# Side-chain swaps in a minibinder against the sulfur carrier protein CysO

An isoleucine stands just ahead of the glycine-rich tail of CysO, a bacterial sulfur carrier protein, and is the last bulky side chain before the chain ends. Together with a proline-rich turn and the face of a β-sheet, it forms the site covered by a helical minibinder of 90 residues. All structures and binding effects described here are computed, not measured.

Target sequence: MPRVFIPPLLQRFTSGEDFVEIEGSTVREVVQNLEVEYPGIRDRICQEDRINPGIAVAVDGQISNEGMRRKVGPDSELQFIPAIGGG

Starting binder sequence: SKEERVTKAFKKLMKVLEKVLKKEFGEEKAEEFAKNSESFFNKAVPRIDTKKGLNMIYFLIYVLRQAVDKLKDKKEAEKLLKDLVNVVKN

The two are predicted to dock like this:
């Protein structure tokens, strides 16, 4: 099961947990399942199937330009870090 | 140790970067950025000797570089970011 790093900005939705286990084989699936578990969290991560410009995303510390389609393995860690400025 | 050297370099950078970000982007955005960056760093740095942990540090460096590049007054932060990168590599 993938693990998701929850930055302090988003920990209000996870009751203070900084890593949570969420099913999914893509960033899109993980984010959707994260919303099911923690209503409201998706709006802080993405809009209209695109990662918000103020959020940087990595899988196992690796960045890519694949966005929401990026594959996530069963032992992967998905990381979100708020970034300065959009754009 | 490498963890200690990397931590020292990171803290020096964040002190300067947060100060300049407060000046250019406002206190709330700068403090939020610093808090989230430091939280991620603290999770990554104990794992720096692993492939995944080192990659997490490089991901944070990417985020920090994007922030530094947005500064008008970037000279000191750029130097300290280069210092951090050098310590991580060596």
């Amino acid at each position: 099961m993938p693990r998701v790093f929850i930055p302090p900005l988003l920990q209000r939705f996870t009751s203070g947990e900084d890593f949570v286990e969420i099913e999914g084989s893509t960033v899109r699936e993980v984010v959707q399942n994260l919303e099911v578990e923690y209503p409201g969290i998706r709006d802080r991560i993405c809009q209209e199937d695109r990662i918000n410009p103020g959020i940087a995303v990595a899988v196992d510390g690796q960045i890519s330009n694949e966005g929401m389609r990026r594959k996530v393995g069963p032992d992967s860690e998905l990381q979100f870090i708020p970034a300065i400025g959009g754009g | 140790s490498k963890e200690e050297r990397v931590t020292k370099a990171f803290k020096k950078l964040m002190k300067v970067l947060e100060k300049v970000l407060k000046k250019e982007f406002g206190e709330e955005k700068a403090e939020e950025f610093a808090k989230n960056s430091e939280s991620f760093f603290n999770k990554a740095v104990p794992r720096i000797d692993t492939k995944k942990g080192l990659n997490m540090i490089y991901f944070l460096i990417y985020v920090l570089r994007q922030a530094v590049d947005k500064l008008k007054d970037k000279k000191e932060a750029e130097k300290l970011l280069k210092d951090l990168v050098n310590v991580v590599k060596n």

In the starting model this isoleucine, target I84, is surrounded by binder L21, F25, F33, A67 and K70. The binder's second helix runs past target P8 and L9, while its third lies across the sheet. Every swap is made in the binder, and each candidate is compared with the parent, the best design so far. Swaps are carried forward only when the candidate improves on the parent.

## K35S/N55E

After K35S/N55E, the binder is predicted to lose affinity. In the parent, K35 on helix 2 rests against target P8, and N55 on helix 3 against target G61. The candidate yields no reliable pose. A glutamate at 55 might be repelled by nearby target D60, but its effect cannot be separated from that of K35S.

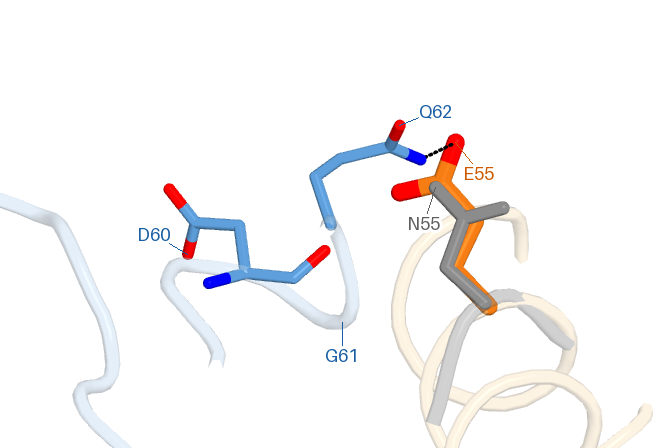
Binder N55E beside target D60, G61 and Q62, with the old side chain in gray, the new one in orange and target residues in blue. Each close-up shows one of several predicted models, with close polar atoms joined by dashes; only those that persist from model to model count as bonds in the text.

## K29I/N36H/V63W

Following K29I/N36H/V63W, the modelled complex is much less stable. Parent K29 only grazes target I84, but N36 fits against target P8 and P82 and hydrogen-bonds to the L9 backbone, while binder V63 meets target I81. The new rings at 36 and 63 may be too large for these spaces, although there is no dependable structure to confirm it.

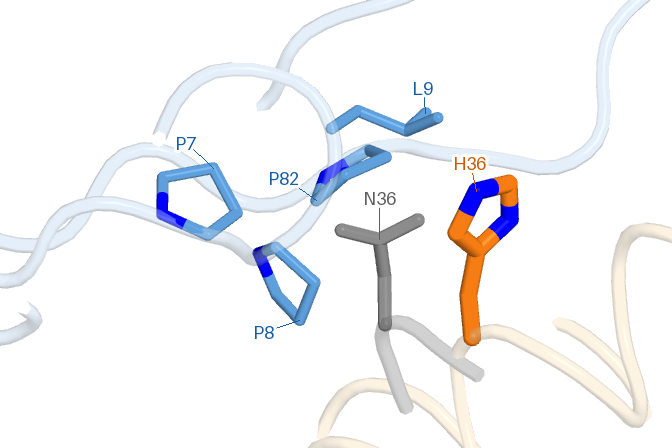
Binder N36H with target P7, P8, L9 and P82.

## F25Y/N36M/F59M

For F25Y/N36M/F59M, the predicted outcome is a large loss of affinity. Parent F59 covers target A56, V57, A58, G61, I63, Q79 and I81, a broad patch suited to a flat ring. Methionine gives up that shape, and at 36 it gives up the amide that bonds to target L9. Tyrosine adds a hydroxyl to the ring that met target I84. With the pose unresolved, any of these could contribute.

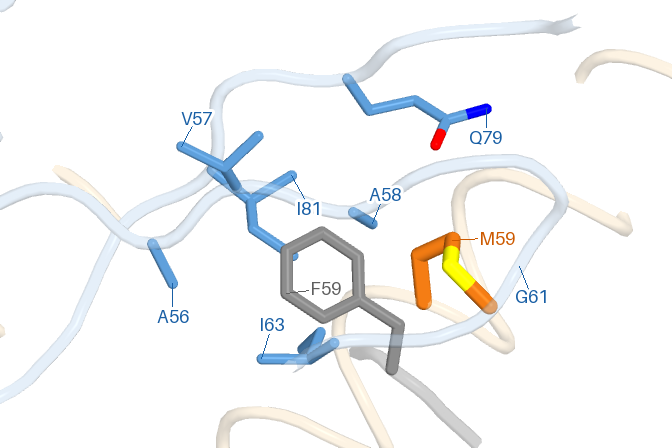
Binder F59M with the target patch that includes A56, A58, I63 and I81.

## K35L/R47Y/F59W

The K35L/R47Y/F59W variant is expected to leave the binder far less able to bind CysO. It removes the salt bridge from loop residue R47 to target E77, enlarges the ring lying on the sheet and changes the neighbour of target P8. Lost charge pairing and crowding are both plausible causes, but the candidate cannot be placed with confidence.

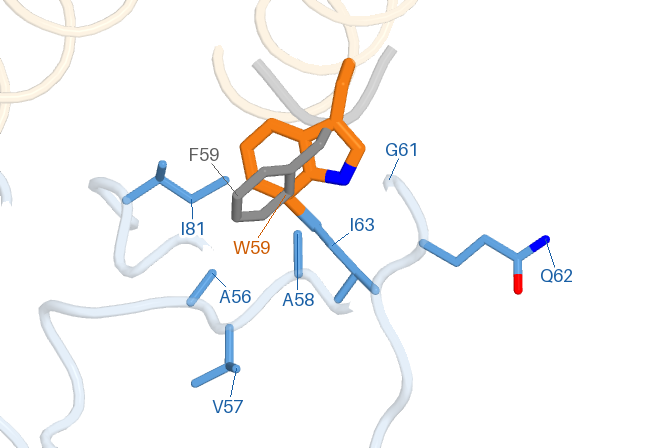
Binder F59W with target A56, V57, A58, G61, Q62, I63 and I81.

## K29E

After K29E, the binder shows roughly the same predicted affinity as the parent. Where lysine hardly reaches target I84, glutamate lies against it and hydrogen-bonds to the backbone of target G85. Binder K70 also trades its packing on I84 for a bond to that residue's backbone. The new bonds may only repay the cost of removing water from polar groups, and the swap is not kept.

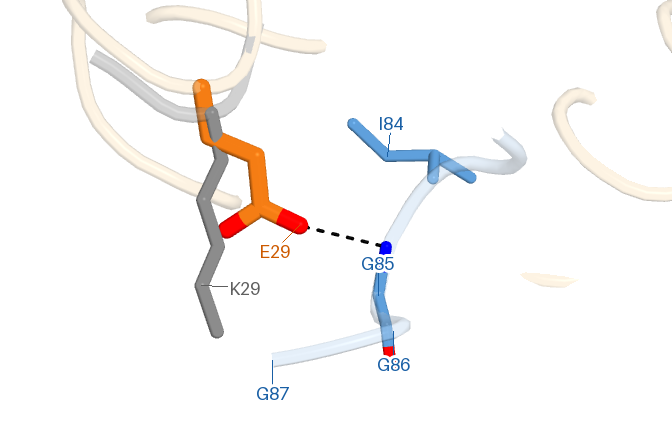
Binder K29E beside the target tail, from I84 to G87.

## E32Q/K35A/K52L

Following E32Q/K35A/K52L, the complex is predicted to be more stable. On helix 2, Q32 and A35 only brush target L9 and P8, which their predecessors contact more fully. On helix 3, L52 stays against target D60 but forfeits the lysine's salt bridge, and binder R47 now lies near the like charge of target R3. These contacts do not explain the gain. Having fewer charged side chains to desolvate may help, though no single swap can be credited. This candidate becomes the parent.

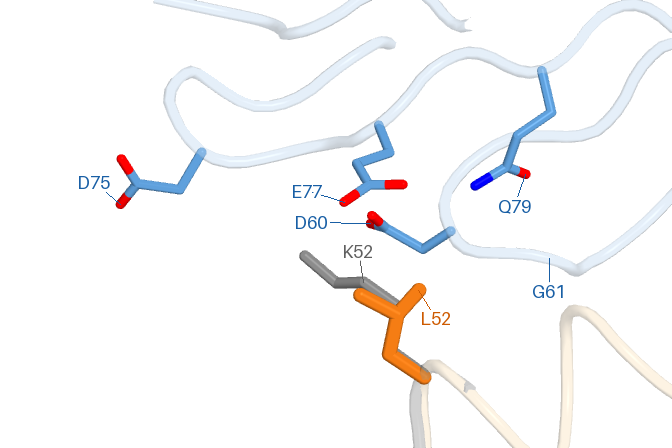
Binder K52L with target D60, G61, D75, E77 and Q79.

## K29F

For K29F, the prediction is a large gain of affinity. Phenylalanine settles against target I84, which the lysine scarcely touches, and further contacts appear between binder N36 and target L9 and between binder V63 and target A83. Since the swap is made alone, the gain belongs to it, probably because the ring extends the nonpolar enclosure around the isoleucine. F29 is carried forward.

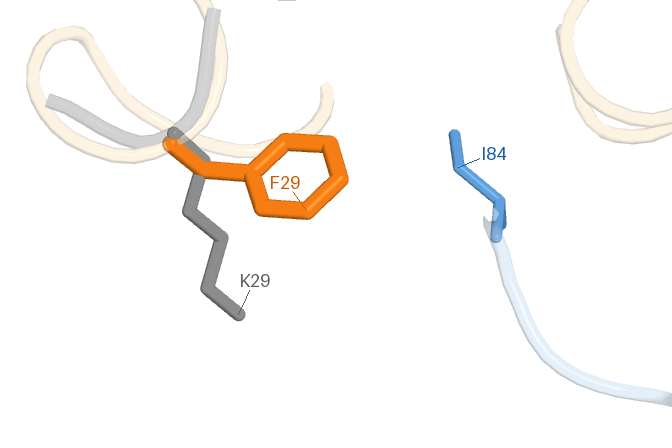
Binder K29F next to target I84.

## F40Y/L52I

The F40Y/L52I variant is predicted to bind much less well. Parent F40, on helix 2, lies on target F5, Q79 and I81, and L52 leans on target D60. No trustworthy pose emerges. Burying a hydroxyl against the sheet could be costly, as could placing a β-branched residue in helix 3.

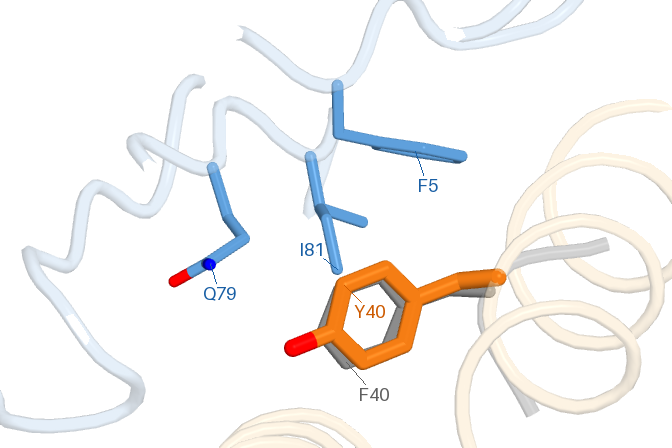
Binder F40Y with target F5, Q79 and I81.

## F29E/N36D

After F29E/N36D, the binder is expected to gain affinity over the parent. E29 keeps the contact with target I84 and adds a hydrogen bond to the G85 backbone. D36 retains the bond to the target L9 backbone and the contact with P82, while its other packing shifts from P8 and L9 to P7. Elsewhere, binder L21, F25 and N55 gain contacts with target I84, G85 and Q62 respectively, and binder V63 and K70 stop packing against target A83 and I84.

Target L9 lies at the start of a short helix, where exposed backbone NH groups generally welcome a carboxylate. This may favor aspartate, although the two swaps are not tested apart on this parent. Both pass into the new parent.

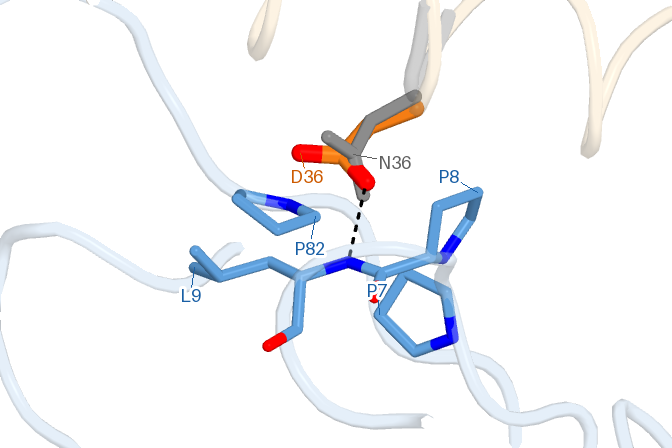
Binder N36D with target P7, P8, L9 and P82.

## L21Y/D36S/V63L

Following L21Y/D36S/V63L, the computed complex is far less stable. Larger side chains replace L21, on helix 1 against target I84, and V63, against target I81. Serine at 36 lacks the charge and reach that aspartate offers the target L9 backbone. The binding geometry is uncertain, so both crowding and a lost bond remain conjectures.

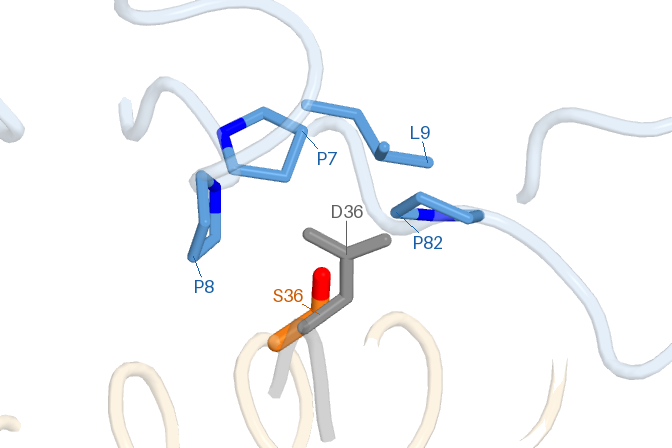
Binder D36S with target P7, P8, L9 and P82.

## Q32E/F40Y/V87A

For Q32E/F40Y/V87A, the predicted result is a steep fall in affinity. E32 still touches target L9, Y40 keeps target Q79 and I81 and adds F5, and position 87 on helix 4 has no lasting target contact in either form. Binder L52 gains target E77, but binder N55 and L60 lose target Q62 and I81. These modest changes do not account for so large a loss. F40Y appears in a second unfavorable candidate, again without being isolated.

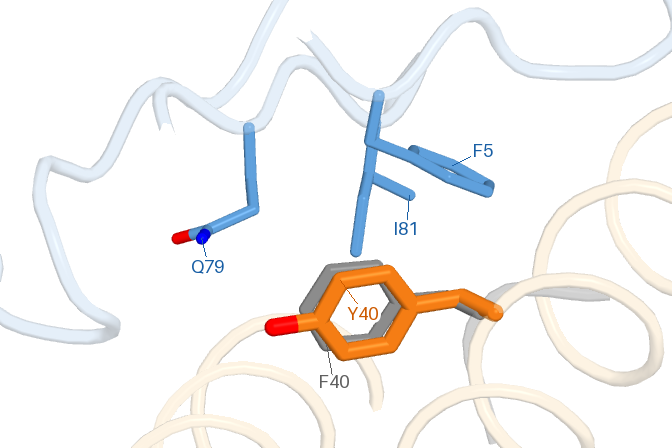
Binder F40Y beside target F5, Q79 and I81.

## R47Y/L52Q/K70R

The R47Y/L52Q/K70R variant is expected to be a much weaker binder. It does form new hydrogen bonds: Q52 bonds to target D60, and R70 on helix 3 reaches the backbone of target G85 as well as I84. However, Y47 loses the salt bridge to target E77 and finds no steady partner, while binder K43 and L60 slip from target F5 and I81. The added bonds apparently cannot offset what is given up.

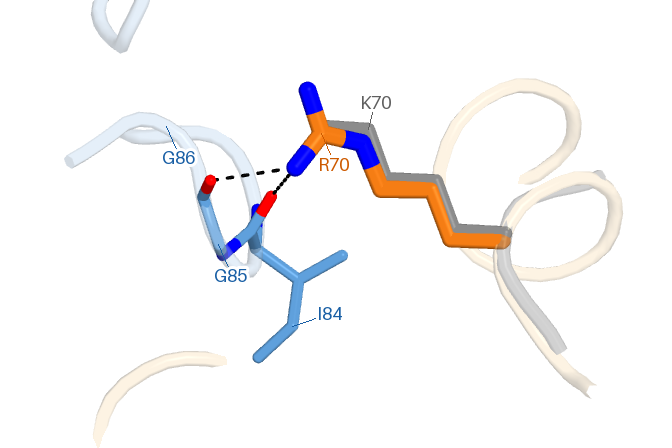
Binder K70R with target I84, G85 and G86.

## Q32R/A35I/R47I

After Q32R/A35I/R47I, predicted affinity drops sharply. R32 maintains the contact with target L9, and I35 meets target P8 more fully than alanine does. I47, though, cannot pair with target E77, and binder L60 leaves target I81. Every candidate so far that replaces R47 fares much worse, which suggests that the salt bridge matters, although other swaps always accompany its loss.

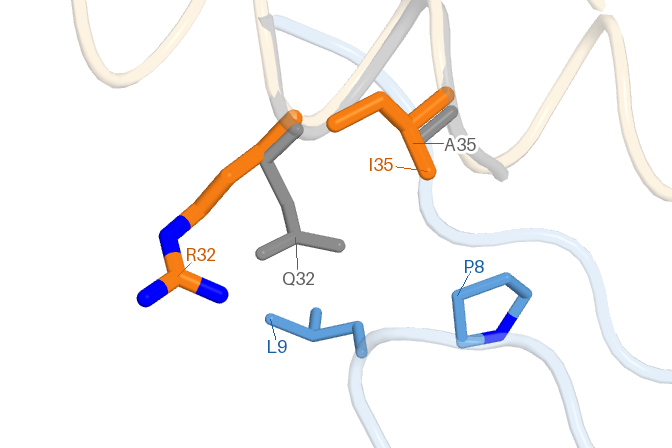
Binder Q32R and A35I with target P8 and L9.

## F40V/N55Q

Following F40V/N55Q, the complex is modelled as much less stable. Valine is probably too short to cover target Q79 and I81 as F40 does, and glutamine lengthens a side chain already touching target G61 and Q62. No convincing pose is available to distinguish the two effects.

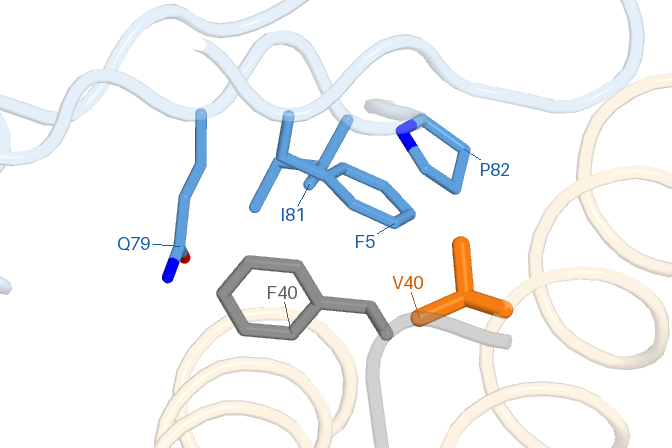
Binder F40V with target F5, Q79, I81 and P82.

## N55T

For N55T, the computed outcome is a loss of affinity. Threonine holds on to target G61 but not Q62, and two neighbours on helix 3 also give ground, with F59 losing target Q79 and L60 losing target I81. This single swap suggests that asparagine's fit against the target loop helps seat the helix on the sheet, in a way that branched threonine does not reproduce.

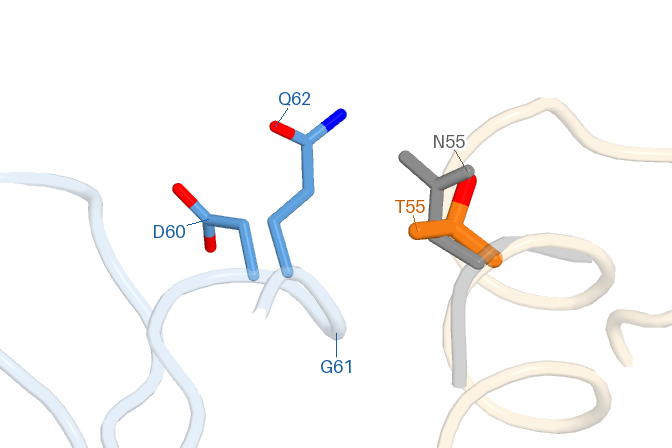
Binder N55T with target D60, G61 and Q62.

## L21G/N55V/K70H

The L21G/N55V/K70H variant is predicted to be far less able to bind. Glycine removes a side chain from the enclosure around target I84 and may loosen helix 1. Histidine may not reach the I84 backbone as K70 does, and valine replaces the amide beside target G61 and Q62. These readings rest on the parent, because the candidate has no well-defined pose.

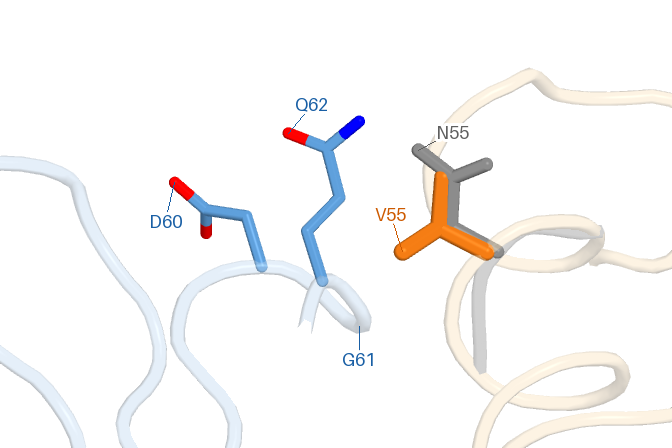
Binder N55V, laid onto the parent's pose, with target D60, G61 and Q62.

## Q32E/D36N

After Q32E/D36N, which restores two starting residues, the binder shows a large predicted loss in affinity. E32 only skims target L9. N36 keeps the bond to the L9 backbone and the contact with target P82, but moves from target P7 to P8, and binder L60 loses target I81. Since the hydrogen bond survives, any contribution from position 36 may lie in its charge or placement.

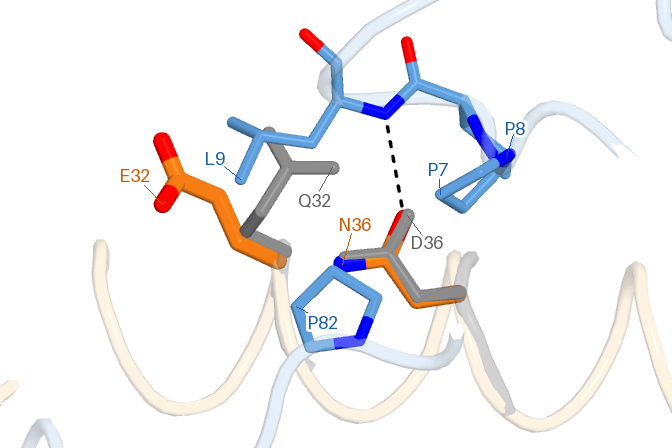
Binder D36N and Q32E with target P7, P8, L9 and P82.

## K43R

Following K43R, the complex is predicted to be about equally stable. Arginine on helix 2 preserves the lysine's salt bridge to target D18 and its contact with target F5, and also reaches target F19. Either long, positive side chain seems adequate here, and the parent keeps K43.

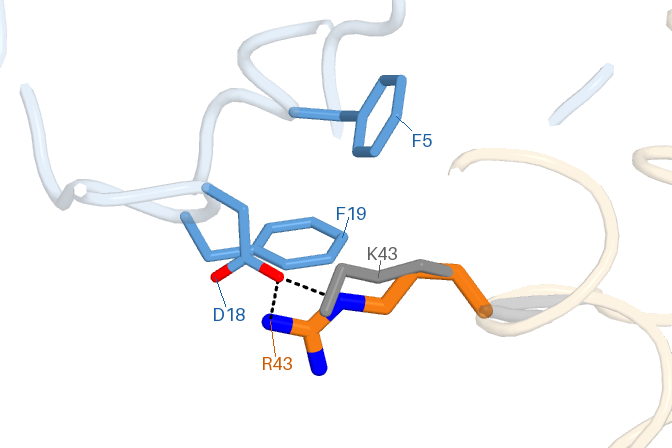
Binder K43R with target F5, D18 and F19.

## D36N/M56L

For D36N/M56L, the predicted outcome is a large loss of affinity. N36 still bonds to the target L9 backbone and touches P82, but no longer meets P7. L56 on helix 3 rests on target Q79, whereas methionine only grazes G61, E77 and Q79. Binder K43, N55 and L60 lose target F5, Q62 and I81 respectively. A second large loss involving D36N strengthens the case for aspartate, although M56L may share responsibility.

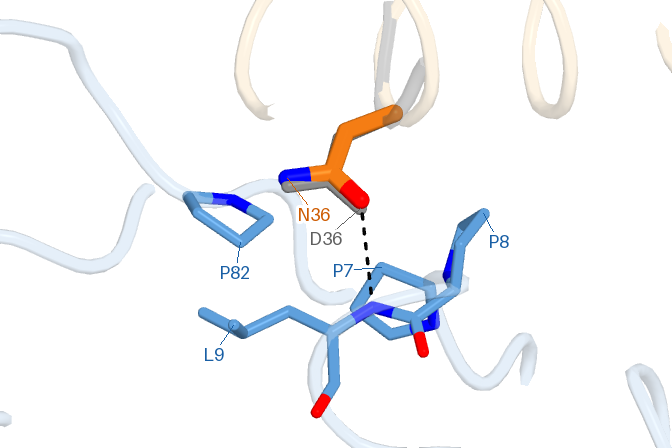
Binder D36N with target P7, P8, L9 and P82.

## K29E/E32Q/K35A/N36D/K52L

The best design overall is the one produced by F29E/N36D. It differs from the start by K29E/E32Q/K35A/N36D/K52L, is predicted to bind far better, and has a confidently modelled interface.

Final binder sequence: SKEERVTKAFKKLMKVLEKVLKKEFGEEEAEQFAADSESFFNKAVPRIDTKLGLNMIYFLIYVLRQAVDKLKDKKEAEKLLKDLVNVVKN

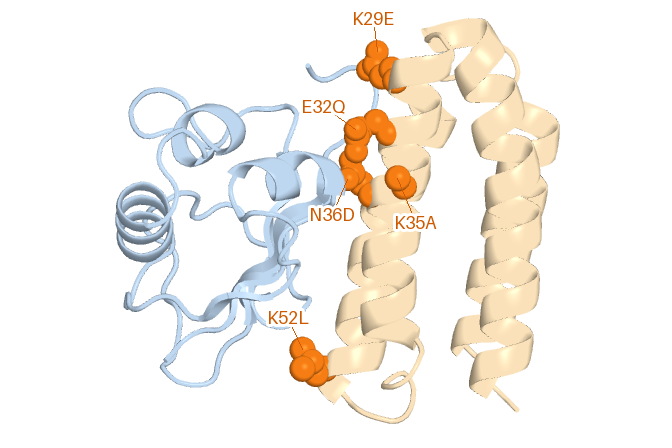
The whole final complex, with the target in pale blue, the binder in pale orange and the side chains that differ from the start as orange spheres.

The predictions favor a binder that encloses target I84 and covers the adjoining sheet with nonpolar side chains. Binder L21, F25, F33 and A67 surround the isoleucine, while F40, F59, L60 and V63 converge on target I81 and Y62 meets target I63. At binder position 29, phenylalanine is strongly favored over lysine. Glutamate, which bonds to the target G85 backbone, is neutral in the starting design but favored over phenylalanine when it arrives with D36.

Around this core, the models favor aspartate at 36 facing the target L9 backbone, asparagine at 55 against target G61 and Q62, arginine at 47 for target E77, and lysine or arginine at 43 for target D18. Uncharged Q32, A35 and L52 are favored as a group.

The predictions argue against replacing N55 and, on the less direct evidence of combined swaps, against removing D36 or R47, altering the rings of F40 and F59, or resizing L21 and V63. An added hydrogen bond or contact is not sufficient reason for a swap, since several candidates gain one with no improvement in predicted affinity.